# An antibody Fv against a clostridial DUF3791 protein

The surface covered by this antibody Fv consisted of helices and a connecting loop on a DUF3791 domain-containing protein from Clostridia. It mixed hydrophobic side chains with polar ones, including several glutamates. All the complexes we examine here were modelled, and every binding outcome was a prediction rather than a measurement.

Target sequence: MTANPVLLQKKYARIVERFSERQKLSLNDALDCFYHSVTYRLISERVSNLHCMSDEYLMEELISEYDGKI

Starting Fv: VH: EVQLVESGGSVVQPGRALRLSCAASGIDLDNYMMYWVRQAPGKGLEWLGYIYAKIDLKYYADSVKGRFTISRDNSKNTLYLQMNSLRIEDTAVYYCAKLAEDEDSPSGGMDVWGQGTTVTVSS VL: QSVLTQPRSVSGSPGQSVTISCTGTSSDVRRFPFISWYQQHPGKAPKFMIYDVSKRASGVPDRFSGSKSGNTASLIISGLQAEDEADYYCSSTGPLLRQVFGGGTQLTVL

Co-folded model of the target and the binder:
């Protein structure tokens, strides 16, 4: 399955918004955190089809990484 | 056919170092997430860590973090596990394994394993 | 903290069905899309059997199937054969594709 680039960018925006709200970060800080994260790197590489997972699943991955649990 | 072959296992004393190799054929290691897994005698499987060389990503299990290092040599298509400060509890068969790829669904599992190489740490 | 619990052993007779369970903690729902099962005969490397809960790996007979309900995944082996006598491990994928294995289940065919 080939991901539509526009839909994927919209997915990233939704993840960043949820992460920003959950972690009480500014949108700029949340965006910076996401695009420098291992979570983003794995999604963008489509490892294990991570790009097909729900927004909530991927946001929880980002939270786990941010909290230092991984 | 994808094949993984581990080597370098031996008998060593506690505190010593040892480097294991995992030679791959049928794939380019840089394009796949590669795992190290060990199994102590009579025990279950234990994940040790992985490397995804395409983006220079490595992770280690807490049990070995700081003592073990995963690396690779692209010219030899070979994965390495450098084990320092070996302990008796590191005695195990060590396997390398490749993350499965499936274009239609999440896989998350390891579809190709080597035959294993045995490390014995004893005084 | 996440632990995958498997029964230590199960047994069955040729032709019967057996079920091997793999139970995770109720708080880690991210693991259950990526449940895998491995078969290991003595002295051999693990063999990839089931992935994504219920999908059979290439070459795995139809008598092996997988399912899940809540935090428990199950490997079902029907039409049990002597060669099925082995250890079976479940695994789940944690954050950033880190792996966790269950403790393993020894299947005896009587």
């Amino acid at each position: 399955m080939t991901a539509n680039p526009v839909l994927l960018q919209k997915k990233y925006a939704r993840i960043v918004e949820r992460f920003s709200e959950r972690q009480k970060l500014s949108l700029n800080d949340a965006l910076d955190c996401f695009y420098h994260s291992v979570t983003y790197r794995l999604i963008s590489e489509r490892v294990s089809n991570l790009h097909c997972m729900s927004d909530e699943y991927l946001m929880e991955e980002l939270i786990s990484e941010y909290d230092g649990k991984i | 056919e994808v094949q993984l072959v581990e080597s370098g296992g031996s008998v060593v004393q506690p505190g010593r170092a040892l480097r294991l190799s995992c030679a791959a054929s049928g794939i380019d290691l840089d394009n796949y997430m590669m795992y190290w897994v060990r199994q102590a005698p009579g025990k279950g499987l234990e994940w040790l860590g992985y490397i995804y060389a395409k983006i220079d990503l490595k992770y280690y299990a807490d049990s070995v973090k700081g003592r073990f290092t995963i690396s690779r040599d692209n010219s030899k298509n070979t994965l390495y596990l450098q084990m320092n400060s070996l302990r008796i509890e590191d005695t195990a068969v060590y396997y390398c394994a490749k993350l499965a790829e499936d274009e239609d669904s999440p896989s998350g599992g390891m579809d190709v394993w080597g035959q294993g190489t045995t490390v014995t740490v004893s005084s | 903290q996440s632990v995958l619990t498997q029964p230590r052993s199960v047994s069955g007779s040729p032709g019967q069905s057996v079920t091997i369970s793999c139970t995770g903690t109720s708080s880690d729902v991210r693991r259950f899309p990526f449940i895998s099962w491995y078969q290991q005969h003595p002295g051999k490397a693990p063999k990839f059997m089931i992935y994504d809960v219920s999908k059979r790996a290439s070459g795995v007979p139809d008598r092996f199937s997988g399912s899940k309900s809540g935090n428990t995944a199950s490997l079902i082996i029907s039409g049990l054969q002597a060669e099925d006598e082995a250890d079976y491990y479940c695994s789940s994928t944690g954050p950033l594709l880190r792996q966790v294995f269950g403790g393993g289940t020894q299947l005896t065919v009587l």

Numbering runs sequentially along each chain. Antibody residues are labelled heavy or light, and the parent means the best design going into a trial.

## The target's loop and neighbouring helices

The first trial paired heavy Y52F with heavy E103D, and it did essentially nothing to predicted binding. In CDR-H2, phenylalanine gave up the tyrosine's hydrogen bond to target E45 but still lay against E45 and V47, suggesting that the hydroxyl was dispensable. In CDR-H3, either acid only grazed target N49. The starting design remained the parent.

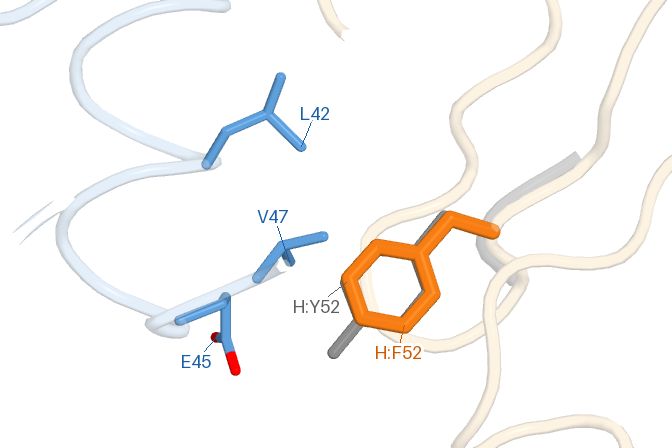
Heavy Y52F beside target L42, E45 and V47, with the old side chain gray, the new one orange and target residues blue. The close-ups each come from a single predicted structure, whose polar contacts are dashed; a bond that most other predictions lack is treated as absent in the text.

Heavy S107T and light L96H came next, and predicted affinity was up. In CDR-H3, threonine kept a backbone hydrogen bond to target S48 and added further hydrogen bonding there. In CDR-L3, leucine had rested against target V38, T39, L42 and I70. Histidine retained most of that packing and the backbone hydrogen bond to E61, while also hydrogen bonding to T39 and E65. A polar ring plausibly suited this partly polar site, although the trial could not divide the credit. Both mutations were carried forward.

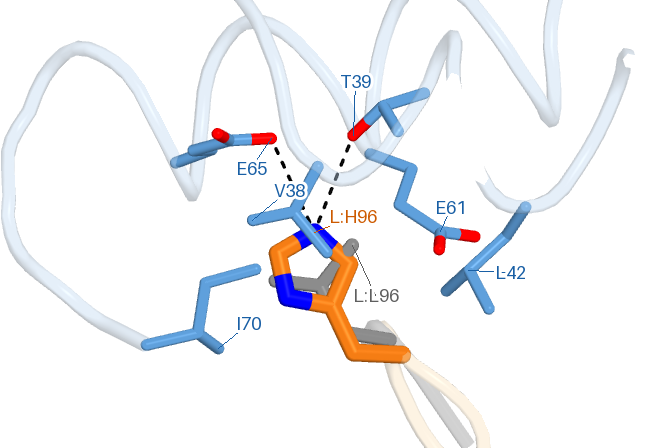
Light L96H among target V38, T39, L42, E61, E65 and I70.

By the model's reckoning, heavy E103Y bound more strongly than its parent. Where glutamate had hardly reached target N49, the new residue made a backbone hydrogen bond to it. With no ring contact evident, the benefit may have come from how CDR-H3 settled, or from removing a charge. The mutation was kept.

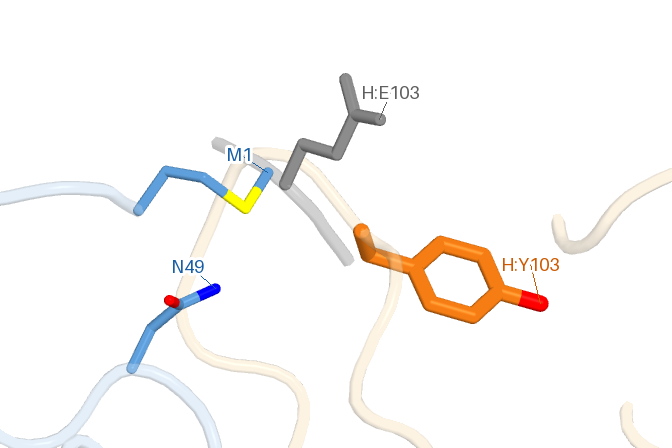
Heavy E103Y with target M1 and N49.

With light H96L and light L97M together, predicted affinity went down. Methionine met the same target residues as the leucine it replaced: V47, S48 and L50. At light 96, however, the hydrogen bonds to target T39 and E65 disappeared. That loss was the likelier cause, though not isolated here, and the parent stayed.

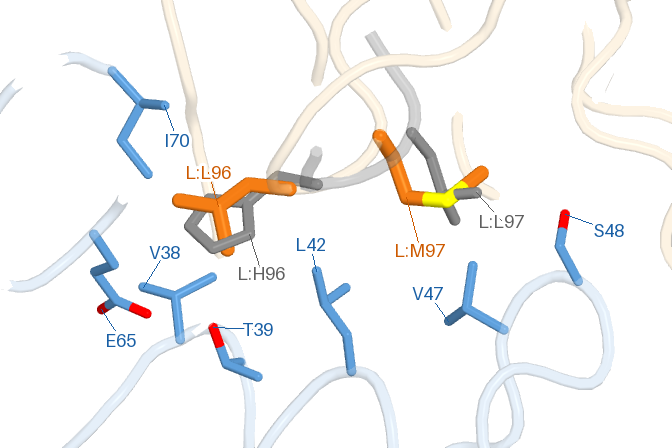
Light H96L and L97M with target V38, T39, L42, V47, S48, E65 and I70.

## The rim of the interface

We then come to light P33E, in CDR-L1, which was predicted to bind about as tightly as the parent. Proline and glutamate both leaned against target Y57. Nearby, light R30 gained contact with Y57 and a hydrogen bond to target S64, without evident benefit. The mutation was set aside.

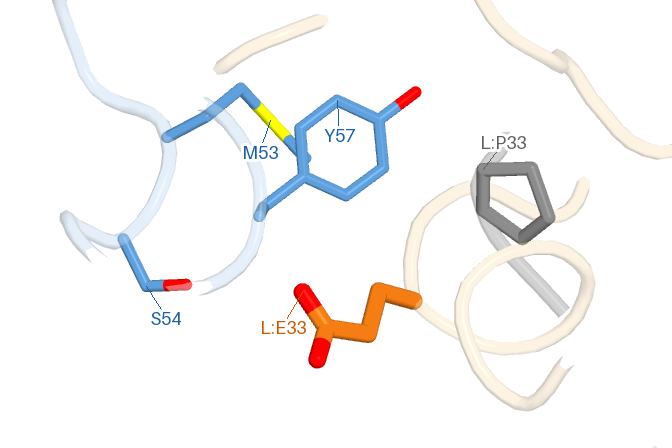
Light P33E near target M53, S54 and Y57.

Heavy Y103P also made little difference to computed binding. Proline preserved the backbone hydrogen bond to target N49 and added one between its own backbone and that of target M1. Such different side chains performing alike suggested that the aromatic ring was unnecessary. The parent kept its tyrosine.

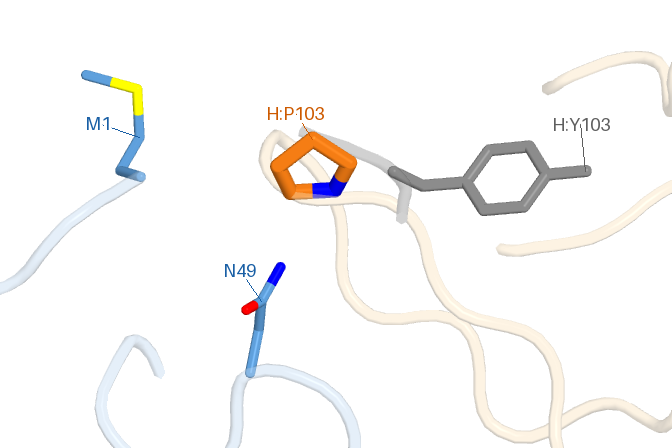
Heavy Y103P alongside target M1 and N49.

For heavy Y59R, in CDR-H2, the affinity prediction was flat. Tyrosine had touched target I70, whereas arginine merely brushed V38. The I70 contact apparently contributed little from this position, and the parent was unchanged.

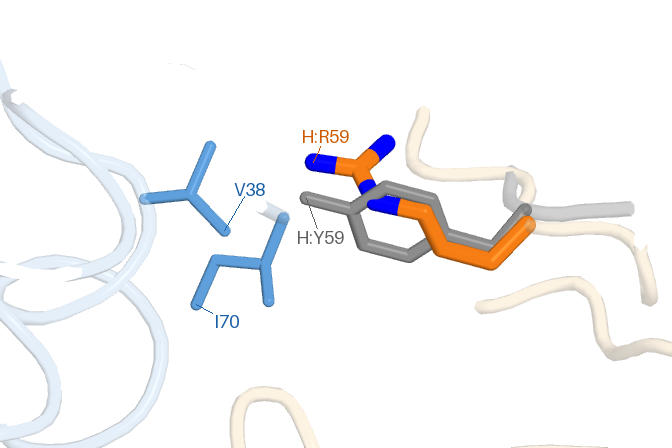
Heavy Y59R with target V38 and I70.

## Where CDR-L3 met the target

The model rated light L97F a far stronger binder than the parent. Phenylalanine kept leucine's contacts with target V47, S48 and L50 and extended to L42. Around it, heavy Y52 gained contact with L42, and heavy A100 formed a backbone hydrogen bond to S48. The larger, flat side chain probably filled this hydrophobic site more completely and helped seat the heavy loops. This variant became the parent.

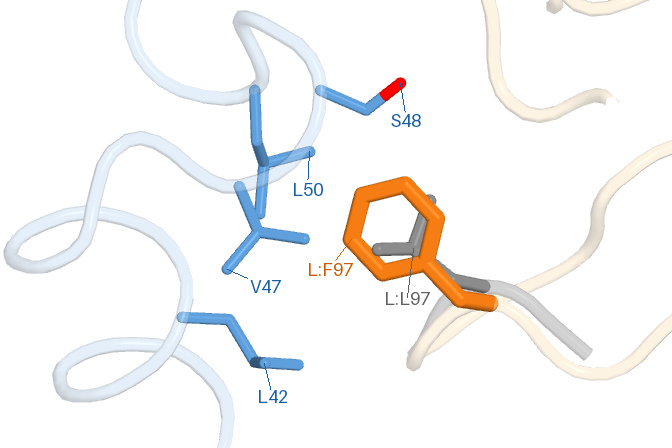
Light L97F against target L42, V47, S48 and L50.

When light H96L was tried alone, predicted affinity fell. Leucine held on to target V38 and L42 and the backbone hydrogen bond to E61, but lost the hydrogen bonds to T39 and E65 and contact with I70. This isolated histidine's advantage, most likely its ability to pack and hydrogen bond at once. Histidine stayed.

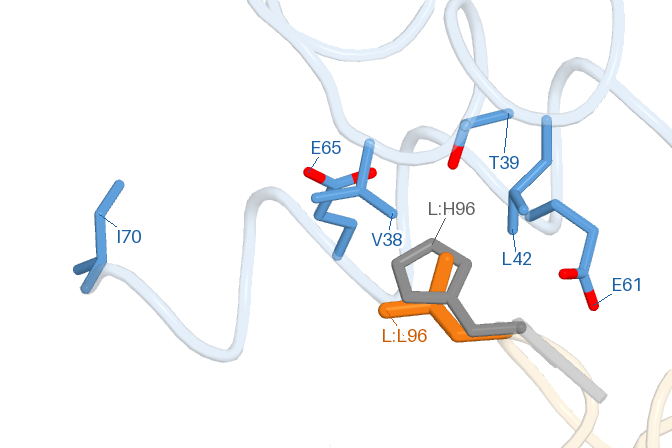
Light H96L surrounded by target V38, T39, L42, E61, E65 and I70.

Light H96D was next under examination, and it was predicted to bind far more loosely. The model could not place the complex reliably, so there were no new contacts to read. Aspartate would offer less packing surface and bring a negative charge near target E61 and E65, which could explain why it fared so badly. It was discarded.

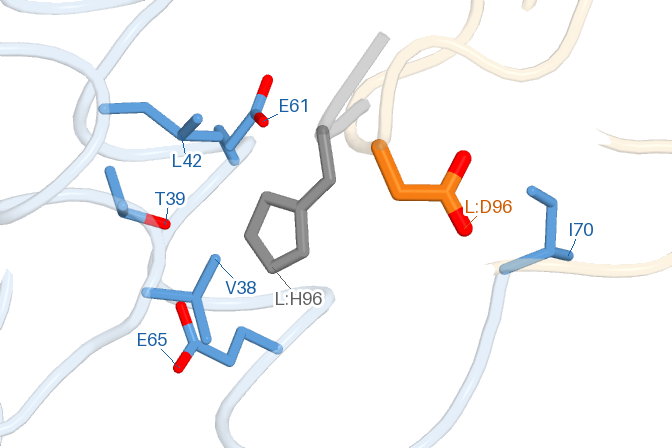
Light H96D at the site formed by target V38, T39, L42, E61, E65 and I70.

## Around CDR-H2 and CDR-L1

The effect of heavy K54P was to reduce predicted binding. Lysine had lain along target E45 and formed a salt bridge with it, while proline scarcely reached it. Heavy Y52 regained a hydrogen bond to E45, but other contacts with target V47 and E61 slipped away. Either the missing charge or proline's constraint on CDR-H2 could have been responsible. Lysine was retained.

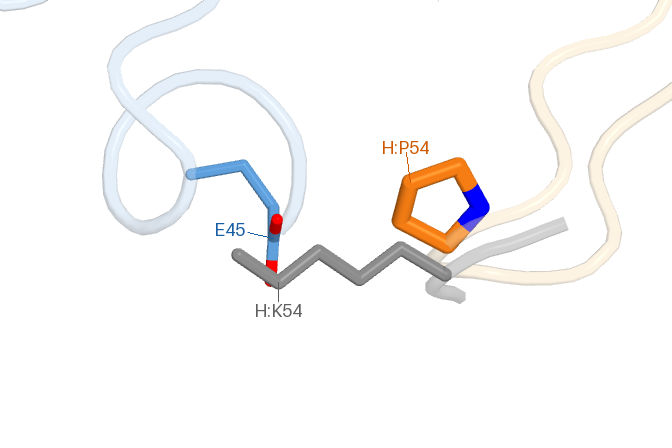
Heavy K54P next to target E45.

Heavy P106S arrived together with light R31I, F32I and F97W, and predicted affinity was sharply down. No dependable binding arrangement emerged. In the parent, heavy P106 had rested against target N49, C52 and M53, light R31 had touched Y57, and light F32 had no lasting contact. Tryptophan may have been too bulky for the site occupied by light F97, but no individual mutation could be blamed. None was kept.

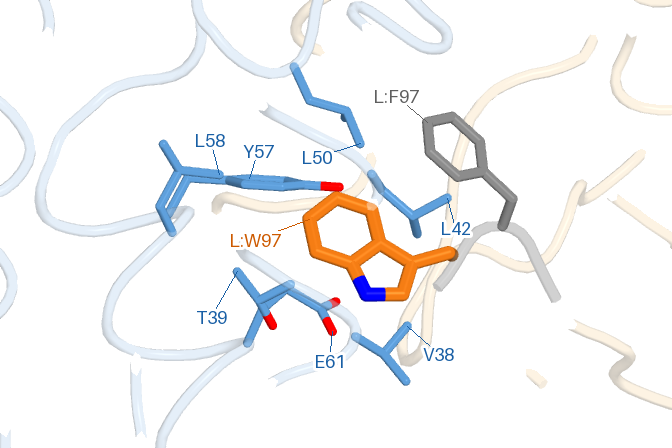
Light F97W with target V38, T39, L42, L50, Y57, L58 and E61.

On its own, light F32L was about as good a binder as the parent in the model. Neither side chain engaged the target consistently, which fitted the lack of effect. The parent stood.

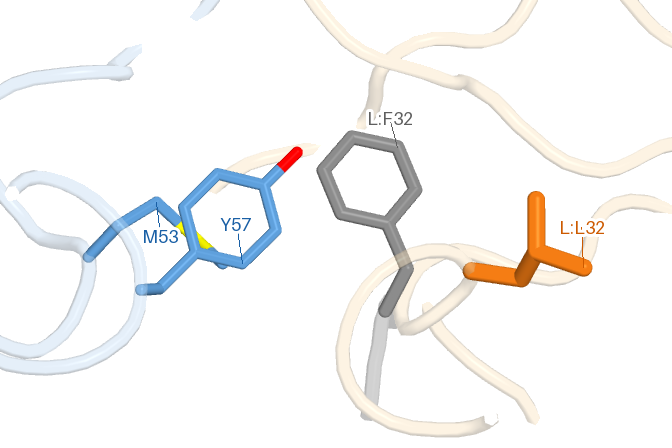
Light F32L shown with target M53 and Y57.

With heavy Y52K, predicted affinity dropped steeply, and the complex could not be modelled with confidence. Tyrosine had covered target L42 and V47. Although E45 lay nearby, a flexible, charged lysine was probably a poor substitute against those hydrophobic residues. Since phenylalanine had been tolerated, the ring seemed to be what mattered. Tyrosine remained.

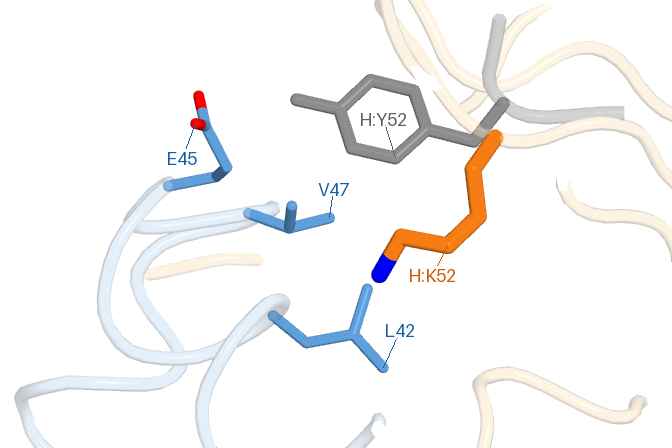
Heavy Y52K, laid onto the earlier design's pose, with target L42, E45 and V47.

Another trial combined heavy I55D and Y59S with light P33E and F34L, giving a tighter predicted binder. Heavy D55 kept isoleucine's contact and backbone hydrogen bond with target R41, but lost L42 and sat near the like-charged E45. Heavy S59 let go of I70. Light 33 shifted from target M53 to Y57, while light 34 stayed against M53. Elsewhere, heavy Y52 recovered its hydrogen bond to E45, and heavy K54 lost its salt bridge.

These contacts did not clearly explain the gain. Aspartate might have complemented target R41, but it was never tested alone, and light P33E had been neutral in an earlier parent. All four mutations were carried forward.

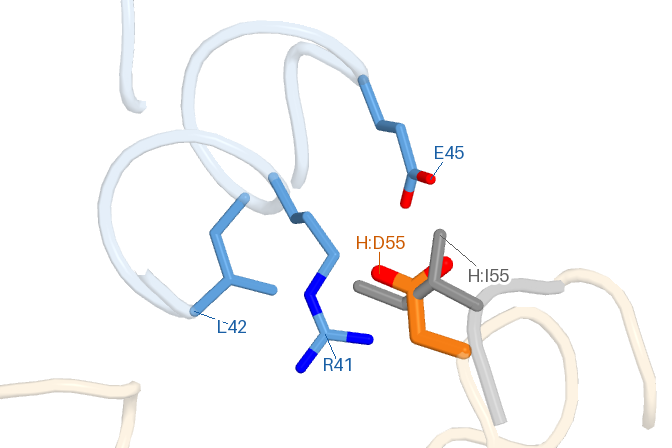
Heavy I55D beside target R41, L42 and E45.

## CDR-H3 along the target's loop

Heavy S105Y left predicted binding essentially unchanged. Both residues made a backbone hydrogen bond to target N49. Heavy D55 gained a salt bridge to target R41, while heavy P106 lost contact with N49 and heavy T107 lost some hydrogen bonding to S48. These shifts may have offset each other, and serine was retained.

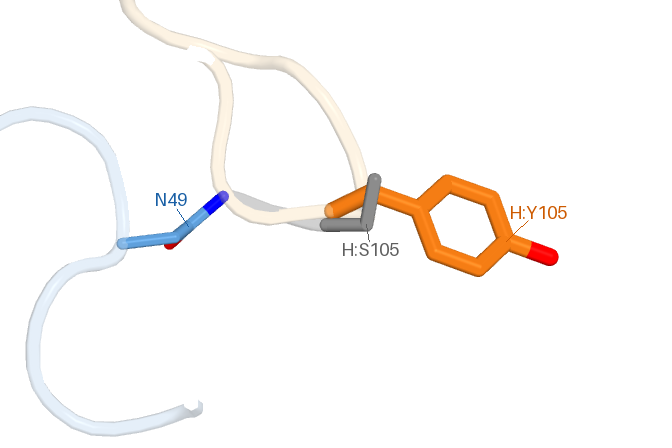
Heavy S105Y next to target N49.

## The whole interface

The best design overall carried heavy I55D, Y59S, E103Y and S107T, with light P33E, F34L, L96H and L97F. Its interface was modelled with confidence, and it was predicted to bind far better than the starting Fv.

Final Fv: VH: EVQLVESGGSVVQPGRALRLSCAASGIDLDNYMMYWVRQAPGKGLEWLGYIYAKDDLKSYADSVKGRFTISRDNSKNTLYLQMNSLRIEDTAVYYCAKLAEDYDSPTGGMDVWGQGTTVTVSS VL: QSVLTQPRSVSGSPGQSVTISCTGTSSDVRRFELISWYQQHPGKAPKFMIYDVSKRASGVPDRFSGSKSGNTASLIISGLQAEDEADYYCSSTGPHFRQVFGGGTQLTVL

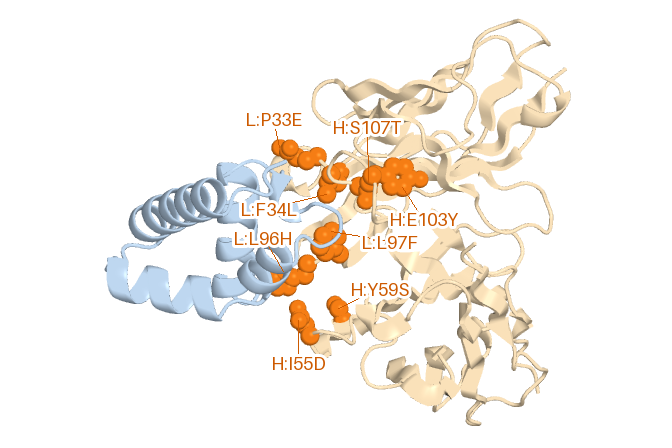
The final complex, with the target pale blue, the binder pale orange and side chains that differ from the start as orange spheres.

So what did this target want from a binder? The predictions favored aromatic rings over the hydrophobic patch around target L42, V47 and L50: phenylalanine at light 97, and tyrosine or probably phenylalanine at heavy 52. At light 96 they favored histidine, which could rest against target V38 and L42 while hydrogen bonding to T39 and E65.

Along target S48 and N49, the favored designs relied largely on backbone hydrogen bonds from CDR-H3, with tyrosine or proline preferred to glutamate at heavy 103. Heavy 59 and 105 and light 32 and 33 tolerated the single mutations tried. The predictions argued against leucine and especially aspartate at light 96, lysine at heavy 52 and proline at heavy 54, with a less certain warning against tryptophan at light 97.